The starting design is an antibody Fv modelled against a DUF2190 family protein from Phascolarctobacterium faecium.

Target sequence, possibly a single domain of the protein: MLFRRQGENLDYVCTEDVVRGDIIVINDVIGIAATSASTGDLIAVYMEGVFALPKGEEELKQGKKVYYDKTTKKITATAPAAAAALSEAEEPAVLAEDDKVLAGIVWEDAASSAGKVFVKIN

Starting design: VH: EVQLVQSGAEVKKPGSSVKVSCKASGGTLISYLTSWVRQAPGQGLEWMGGINKFLGTINYAQKFQGRVTITADESTSTAYMELSSLRSEDTAVYYCARDRGFDFELAIWGQGTLVTVSS VL: NFMLTQPHSVSESPGKTVTISCTRSSGKFKLNPAYWYQQRPGSAPTTVIYRNDQRASGVPDRFSGSIDSSSNSASLTISGLKTEDEADYYCQSNDDSNDIIVFGGGTKLTVL

Co-folded model of the target and the binder:
Amino acid sequence: MLFRRQGENLDYVCTEDVVRGDIIVINDVIGIAATSASTGDLIAVYMEGVFALPKGEEELKQGKKVYYDKTTKKITATAPAAAAALSEAEEPAVLAEDDKVLAGIVWEDAASSAGKVFVKIN
Amino acid sequence: EVQLVQSGAEVKKPGSSVKVSCKASGGTLISYLTSWVRQAPGQGLEWMGGINKFLGTINYAQKFQGRVTITADESTSTAYMELSSLRSEDTAVYYCARDRGFDFELAIWGQGTLVTVSS
Amino acid sequence: NFMLTQPHSVSESPGKTVTISCTRSSGKFKLNPAYWYQQRPGSAPTTVIYRNDQRASGVPDRFSGSIDSSSNSASLTISGLKTEDEADYYCQSNDDSNDIIVFGGGTKLTVL
């Protein structure tokens, strides 16, 4: 029996090989690959839930808003450059391409030494 | 700290059945996979079957198909494995193991349950 | 469905480096990662390496994992061997549908 939470996943055509549990970026959001698959395969991508996602050396506290960094492929509390630039820029900044996508909130504290963090996505 | 606590050791006669329980206690466990793994004396680890809550599936290794039944009671956070038509070669330690946060890593293991099958 | 083949035993002297291999008969570690477990006598297994090359929490830096896509093999490497590393080591992976788990036969590491 395949059980899915109501409205919790998306059909997605892989643009590259994926491993189950990989973070998939879909425009402005992330999802989690439900299965491993090759480029061109159709898979389910989970859009809601709590997942253990890769983290760098940041300490992250429960409830903190976090982002997926497409360059490092890790969760960070550092906001997208565009959002930061809009707050207090004294001169027009050339907005760098932003490699960060909203991931969700931290579900439980993760020490700086932890390699993963539990995130409630979306 | 979350722990998986299994039911106690059992001595069984050939032809009978055994049902081992595995309860998560000591905290909240974010887990989607439950596996049952056995180990005969002096032998390696052998996967018997498991539950995948994301896919809504229960699967068994071919060797045990027809003899093993794996169930779960969500209200008590307890999983069960029942093995029927027991033989002496089913003497083993039976483990339950679970993931943490969606992976095929068997991250948390129960203490093991010795089942001895003897006439 | 598929098999994971490990050497039955390996041995090496303290301070040296040992590599334990795990060869997958079908399917790819690139898509279905290897996991490595250590088991000491009388105890349940504990994770050493997950998802091919990631150390589990509390595992010393001298443990490392890798895969070789051309030979479809995974390796557990232990450098600076200590007598406390003497244990059984198992590789594990899953099938393409991610519903079936398979263990290797296990490798007994002796530190002489």

Numbering runs sequentially along each chain and follows no antibody scheme. All structures and outcomes come from computational prediction, and none is confirmed by experiment.

In CDR-H3, heavy-chain Phe102 rests on target Ile32 and Phe51, while heavy-chain Gly101 pairs backbone to backbone with target Ala52. Heavy-chain Arg100 forms a salt bridge with target Glu108 and lies against Phe118, and heavy-chain Phe104 meets target Arg20. From the other loops, heavy-chain Ile30 covers target Val50 and Phe118, heavy-chain Tyr32 hydrogen-bonds to the Val50 backbone, and heavy-chain Phe54 sits on target Tyr46 and Phe51.

Light-chain Arg51 forms a salt bridge with target Asp22 and a hydrogen bond to the Arg20 backbone. Light-chain Leu31, Pro33, Tyr50 and Asn98 touch target Asp17, Val19, Lys116 and Arg20, respectively.

## Variant 1

With heavy-chain p.Glu105Arg and light-chain p.Asn32Tyr, the Fv is predicted to bind better than the start. In CDR-H3, Glu105 only grazes target Lys116, whereas arginine lies against target Arg20 despite their like charges. In CDR-L1, tyrosine turns a marginal contact with target Ser36 into packing. The added packing may outweigh the repulsion, though neither swap is tested alone. Both are carried forward in the parent, meaning the best design so far.

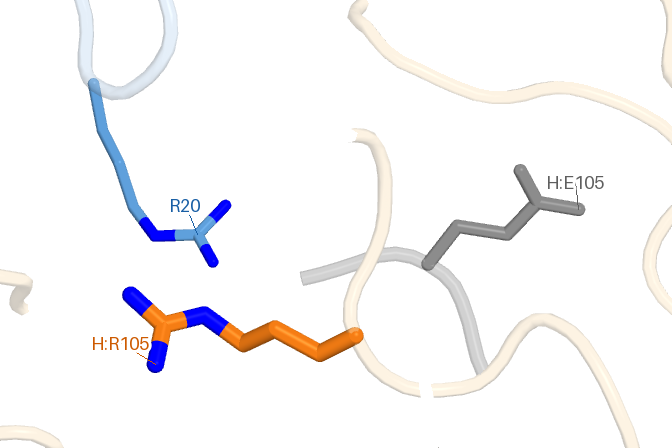
Heavy-chain p.Glu105Arg beside target Arg20, with the old binder overlaid on the new pose, the old side chain gray, the new one orange and the target blue. The close-ups each come from a single predicted structure, whose polar contacts are dashed; the text follows the consensus of the predictions, so the two can differ.

## Variant 2

Heavy-chain p.Leu33Gly and p.Phe102Gln give a variant predicted to bind far worse than the parent. Leu33 in CDR-H1 hardly reaches target Arg20, but heavy-chain Phe102 nestles among target Arg20, Gly21, Ile32, Tyr46 and Phe51. Polar glutamine probably suits this largely hydrophobic patch poorly, and glycine may loosen CDR-H1. The variant has no reliable pose in which to check either idea.

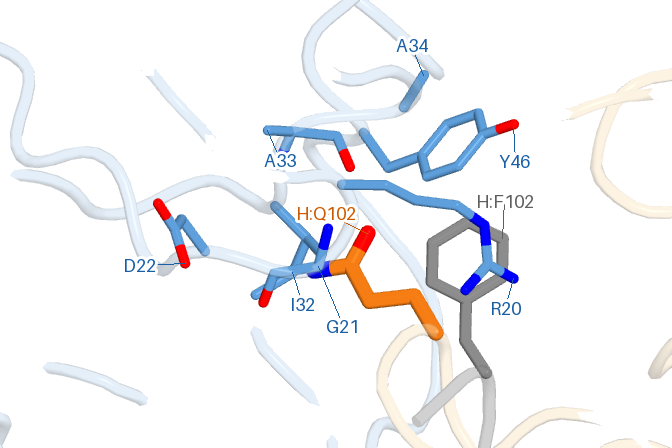
Heavy-chain p.Phe102Gln overlaid on the parent's pose, among target Arg20, Gly21, Ile32 and Tyr46.

## Variant 3

Pairing heavy-chain p.Asn52Leu with light-chain p.Leu31Val makes predicted binding much worse and leaves the pose uncertain. In the parent, Asn52 of CDR-H2 brushes target Tyr46, while light-chain Leu31 contacts target Ala37 and makes a backbone hydrogen bond to Ser36. Shorter, β-branched valine might disturb that fit, and leucine removes a polar group near Tyr46.

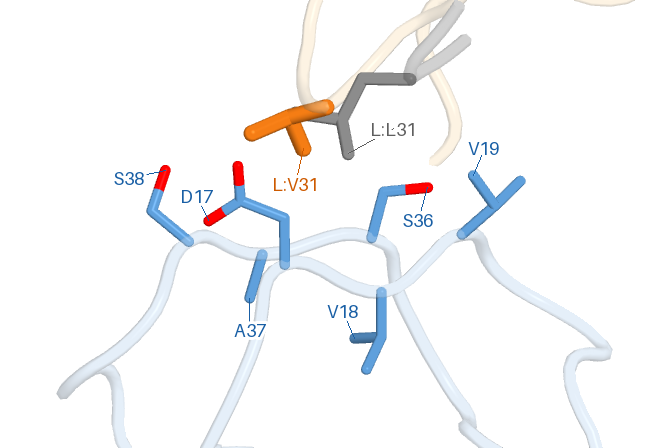
Light-chain p.Leu31Val near target Asp17, Val19, Ser36 and Ala37.

## Variant 4

Heavy-chain p.Arg105Tyr, combined with the light-chain reversion p.Tyr32Asn, is predicted to bind far worse. The swaps replace side chains that lie on target Arg20 and Ser36, respectively, and no dependable pose emerges. Because the starting design docks with light-chain Asn32, the reversion alone seems an incomplete explanation.

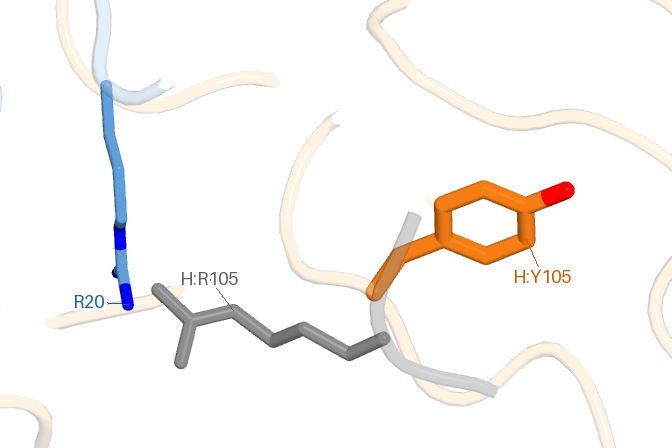
Heavy-chain p.Arg105Tyr next to target Arg20.

## Variant 5

The Fv bearing heavy-chain p.Leu33Tyr and p.Phe102Tyr is predicted to bind much worse, and its placement is unresolved. Tyrosine retains the ring at 102 but brings a hydroxyl to the patch around target Ile32 and Phe51, where it may lack room or a partner. The larger residue at heavy-chain 33 could also crowd target Arg20.

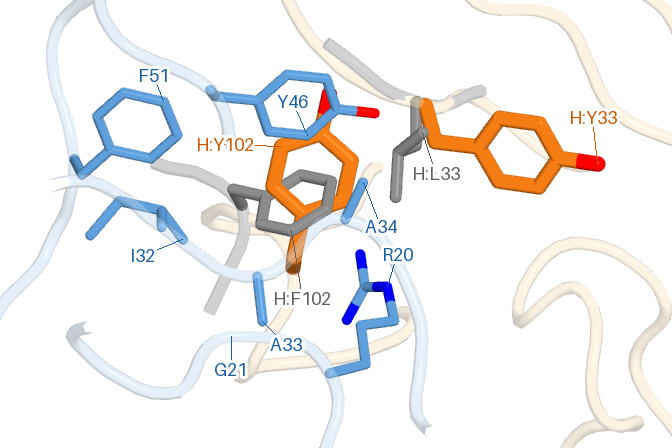
Heavy-chain p.Phe102Tyr and p.Leu33Tyr on the parent's pose, with target Arg20, Ile32, Tyr46 and Phe51.

## Variant 6

Predicted binding is far worse after heavy-chain p.Asp103Met and light-chain p.Lys30Gly. The parent's Asp103, in CDR-H3, forms a salt bridge with target Lys116 that neutral methionine cannot reproduce. Light-chain Lys30 scarcely meets target Val19, though glycine could make CDR-L1 more mobile. The lost charge pair is a plausible cause, but the variant has no trustworthy pose.

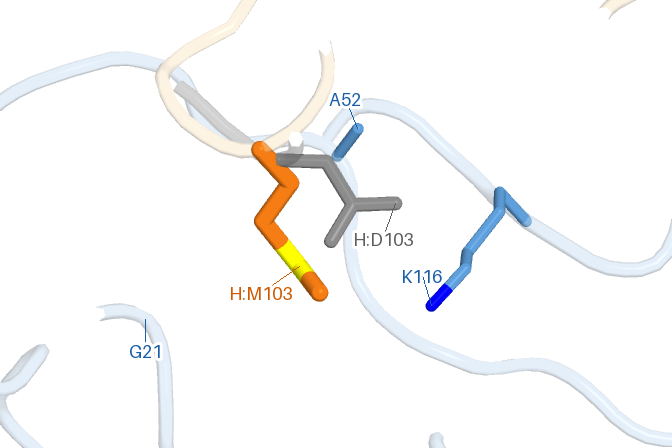
Heavy-chain p.Asp103Met with target Gly21, Ala52 and Lys116.

## Variant 7

The adjacent heavy-chain swaps p.Phe102Val and p.Asp103Ile yield an Fv predicted to bind far worse, with no settled orientation. Valine is probably too small to span the surface from target Arg20 to Phe51 as phenylalanine does, and isoleucine offers no charge to target Lys116. Either change could account for the decline.

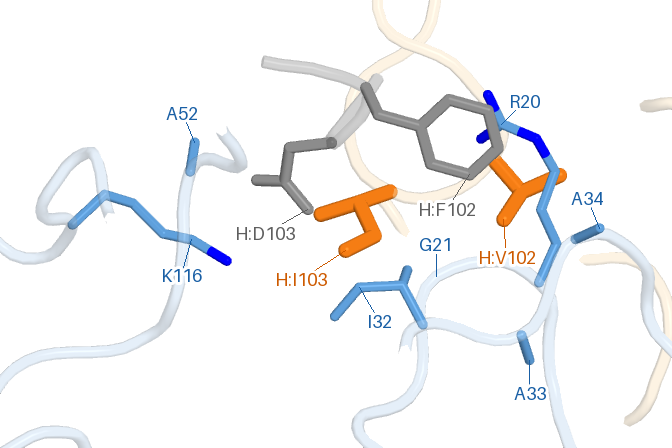
Heavy-chain p.Phe102Val and p.Asp103Ile on the parent's pose, near target Arg20, Ile32, Ala52 and Lys116.

## Variant 8

Heavy-chain p.Ile30Met together with p.Phe102Tyr is predicted to bind much worse. The parent's Ile30 lies across target Val50, Trp107 and Phe118; whether flexible methionine can do so is unclear, as the variant cannot be placed reliably. The tyrosine swap is shared with variant 5, which suggests that the patch at target Ile32 disfavors a hydroxyl, although neither variant isolates it.

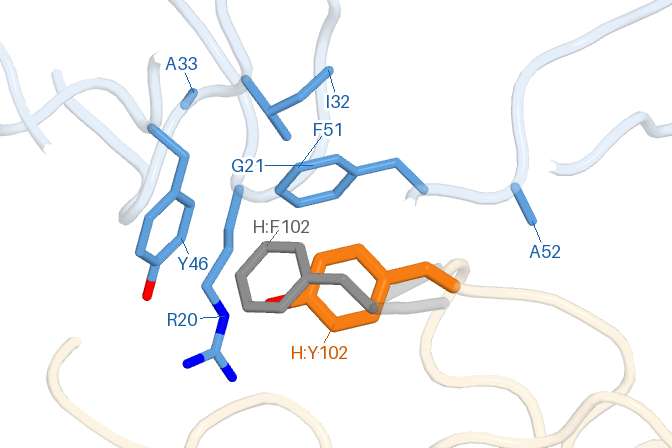
Heavy-chain p.Phe102Tyr among target Arg20, Ile32, Tyr46 and Phe51.

## Variant 9

When heavy-chain p.Asn52Leu accompanies p.Arg105Tyr, the Fv is predicted to bind far worse and its pose is indeterminate. The replaced residues skim target Tyr46 and lean on target Arg20, respectively. Tyrosine should remove the charge repulsion at Arg20, so the parent's contacts do not readily explain the loss.

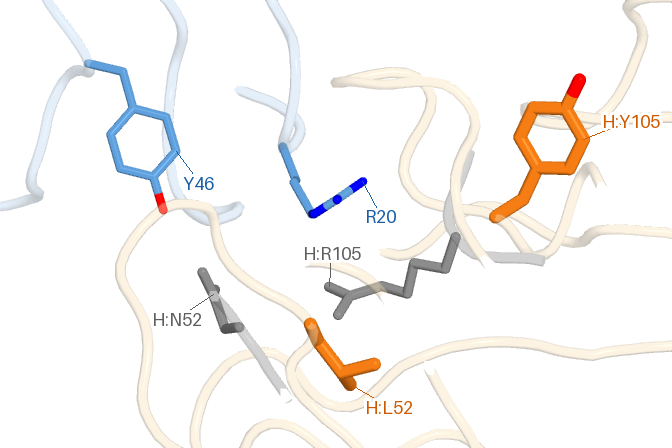
Heavy-chain p.Asn52Leu and p.Arg105Tyr on the parent's pose, with target Arg20 and Tyr46.

## Variant 10

A variant with heavy-chain p.Tyr32Pro and p.Arg100Glu is predicted to bind much worse, without a credible docked arrangement. Proline cannot supply the tyrosine's hydrogen bond to the target Val50 backbone and may reshape CDR-H1. Glutamate replaces an arginine resting on target Phe118 and could be repelled by nearby target Glu108.

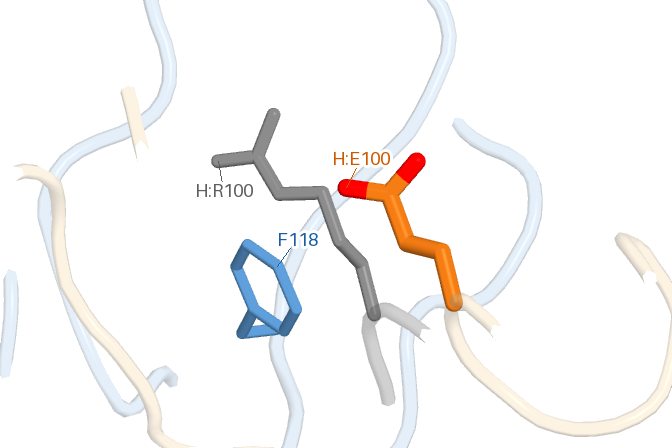
Heavy-chain p.Arg100Glu beside target Phe118.

## Variant 11

Heavy-chain p.Ile30Phe and p.Phe54Gly leave predicted binding far worse and the pose in doubt. Glycine removes the CDR-H2 side chain that covers target Tyr46 and Phe51, while phenylalanine may be too bulky where isoleucine meets target Val50, Trp107 and Phe118. Their contributions cannot be separated.

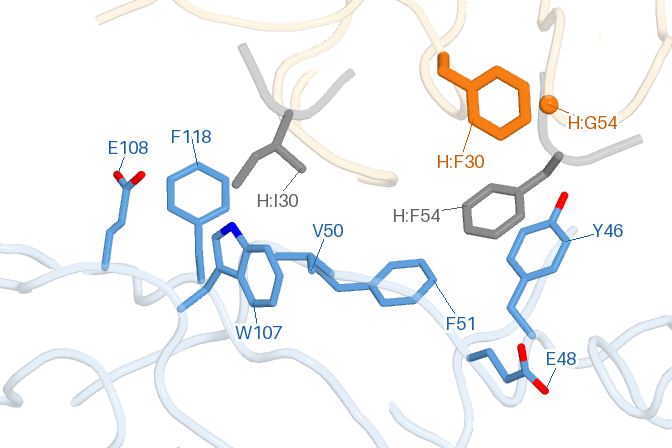
Heavy-chain p.Ile30Phe and p.Phe54Gly on the parent's pose, with target Tyr46, Val50, Phe51, Trp107 and Phe118.

## Variant 12

With heavy-chain p.Phe54Ile and light-chain p.Leu31His, the Fv is predicted to bind worse. Isoleucine retains target Tyr46 and Phe51 and also reaches Ala34. Histidine keeps the backbone hydrogen bond to target Ser36 and trades contact with Ala37 for packing and a hydrogen bond at Asp17. Elsewhere, heavy-chain Tyr32 gains target Phe51, but heavy-chain Phe102 loses target Tyr46. That loss may matter, though the contacts give no clear explanation. Variant 1 remains the parent.

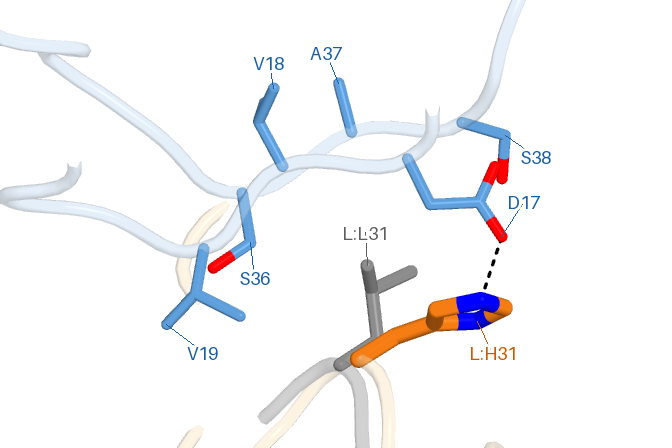
Light-chain p.Leu31His near target Asp17, Ser36 and Ala37.

## Variant 13

With heavy-chain p.Leu33Glu and p.Arg105Trp, the Fv is predicted to bind better. Glutamate forms a salt bridge with target Arg20, which leucine hardly reaches, and tryptophan preserves packing on Arg20 without the like charge. Heavy-chain Tyr32 also gains contact with target Phe51. An acid and a broad aromatic face both suit a guanidinium group, so the swaps may cooperate. Both enter the new parent.

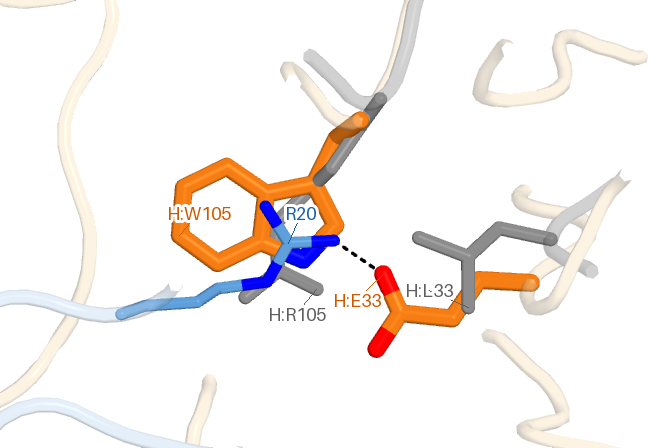
Heavy-chain p.Arg105Trp and p.Leu33Glu around target Arg20.

## Variant 14

Heavy-chain p.Trp105Asp plus light-chain p.Arg51Asn is predicted to bind far worse than this parent, and the complex is poorly defined. Aspartate could attract target Arg20 but gives up the indole's packing surface. In CDR-L2, asparagine cannot keep the salt bridge to target Asp22 and is probably too short to reach the Arg20 backbone.

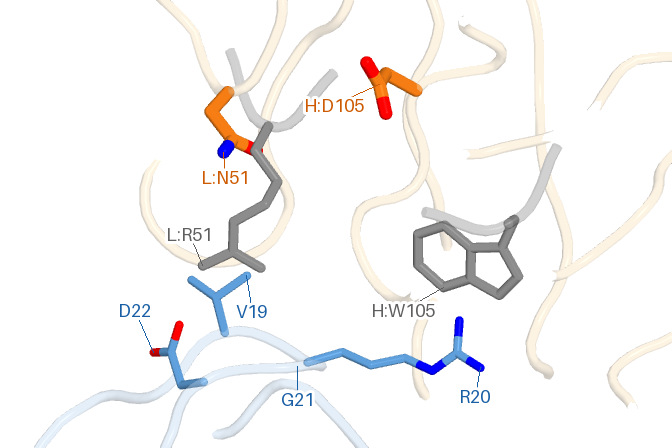
Light-chain p.Arg51Asn and heavy-chain p.Trp105Asp with target Val19, Arg20, Gly21 and Asp22.

## Variant 15

Combining heavy-chain p.Tyr32Trp and light-chain p.Arg51Phe gives much worse predicted binding and no firm pose. Tryptophan may be unable to reproduce the tyrosine's hydrogen bond to target Val50. Phenylalanine can make neither of the arginine's polar contacts with target Arg20 and Asp22. Alongside variant 14, this suggests that light-chain Arg51 matters, although each variant includes another swap.

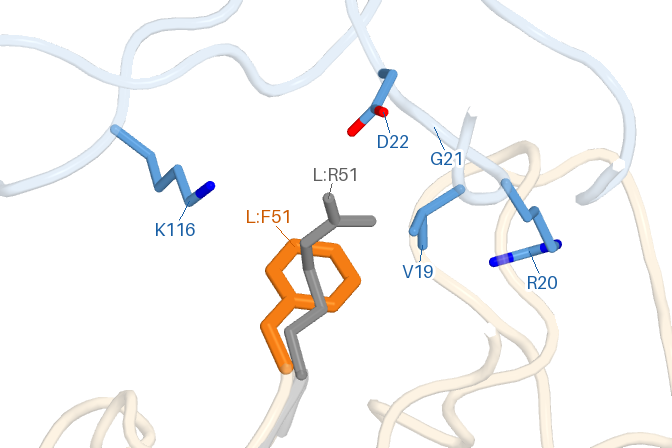
Light-chain p.Arg51Phe on the parent's pose, near target Arg20, Asp22 and Lys116.

## Variant 16

Heavy-chain p.Phe54Leu and p.Gly101Phe give a variant predicted to bind better. Phe101 keeps the glycine's backbone hydrogen bond with target Ala52 and lays its ring against target Val50, Phe51, Ala52, Trp107 and Phe118. Heavy-chain Leu54 touches target Tyr46 and Phe51, whereas this parent's Phe54 meets only Tyr46. Heavy-chain Asp103 gains contact with target Ala52, and heavy-chain Ile30 loses target Val50 and Trp107. Filling hydrophobic space beside CDR-H3 plausibly outweighs that loss, but the gain belongs to the pair, and both swaps are carried forward.

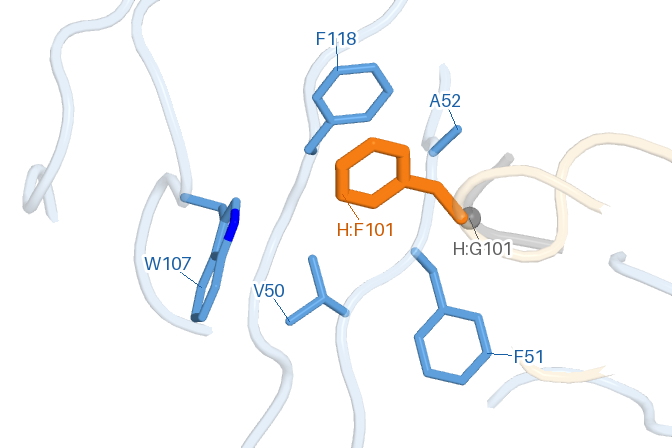
Heavy-chain p.Gly101Phe among target Val50, Phe51, Ala52, Trp107 and Phe118.

## Variant 17

The Fv carrying heavy-chain p.Ile58Phe and p.Phe101Tyr is predicted to bind far worse and cannot be docked with confidence. Ile58 in CDR-H2 has no persistent target contact, so any effect there may be indirect. Tyrosine at 101 would bring a hydroxyl to the nonpolar site around target Val50, Trp107 and Phe118, perhaps crowding it. Neither swap is kept.

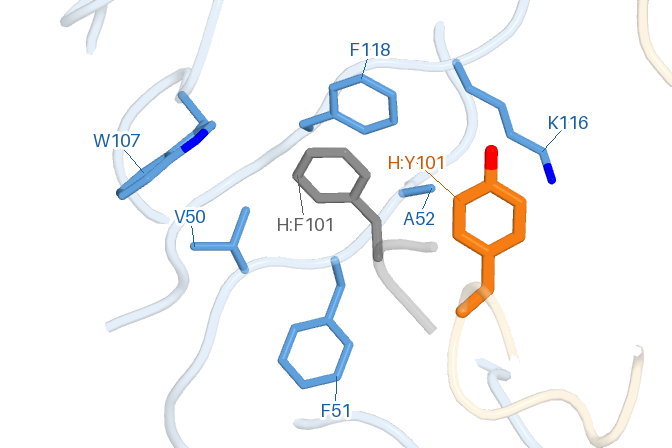
Heavy-chain p.Phe101Tyr on the parent's pose, with target Val50, Ala52, Trp107 and Phe118.

## Overall best design and target preferences

Variant 16 ranks highest, has a confidently modelled interface and is predicted to bind far better than the start. It carries heavy-chain p.Leu33Glu, p.Phe54Leu, p.Gly101Phe and p.Glu105Trp, with light-chain p.Asn32Tyr.

Final design: VH: EVQLVQSGAEVKKPGSSVKVSCKASGGTLISYETSWVRQAPGQGLEWMGGINKLLGTINYAQKFQGRVTITADESTSTAYMELSSLRSEDTAVYYCARDRFFDFWLAIWGQGTLVTVSS VL: NFMLTQPHSVSESPGKTVTISCTRSSGKFKLYPAYWYQQRPGSAPTTVIYRNDQRASGVPDRFSGSIDSSSNSASLTISGLKTEDEADYYCQSNDDSNDIIVFGGGTKLTVL

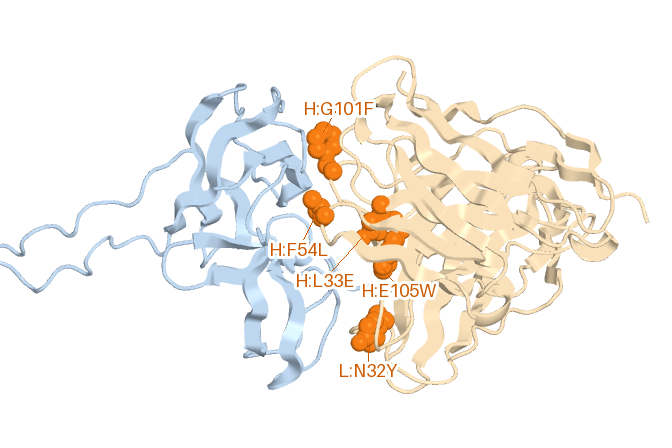
The whole final complex, with the target pale blue, the binder pale orange and side chains that differ from the start as orange spheres.

Because the swaps come in pairs, preferences at single positions are inferences. The predictions favor a hydrophobic center, with phenylalanine at heavy-chain 101 against target Val50, Trp107 and Phe118, and another at heavy-chain 102 against target Ile32, Tyr46 and Phe51. Leucine or phenylalanine at heavy-chain 54 covers the Tyr46 side. Around target Arg20, they favor an acid at heavy-chain 33 together with tryptophan at heavy-chain 105.

They also favor keeping the surrounding polar contacts: heavy-chain Asp103 with target Lys116, light-chain Arg51 with target Asp22 and the Arg20 backbone, and heavy-chain Tyr32 with the target Val50 backbone. Light-chain Leu31 and Tyr32 suit the loop at target Ser36. The predictions disfavor variants that add a hydroxyl at heavy-chain 101 or 102, shrink heavy-chain 102, strip the side chain from heavy-chain 54, or remove the charges facing target Asp22 and Lys116.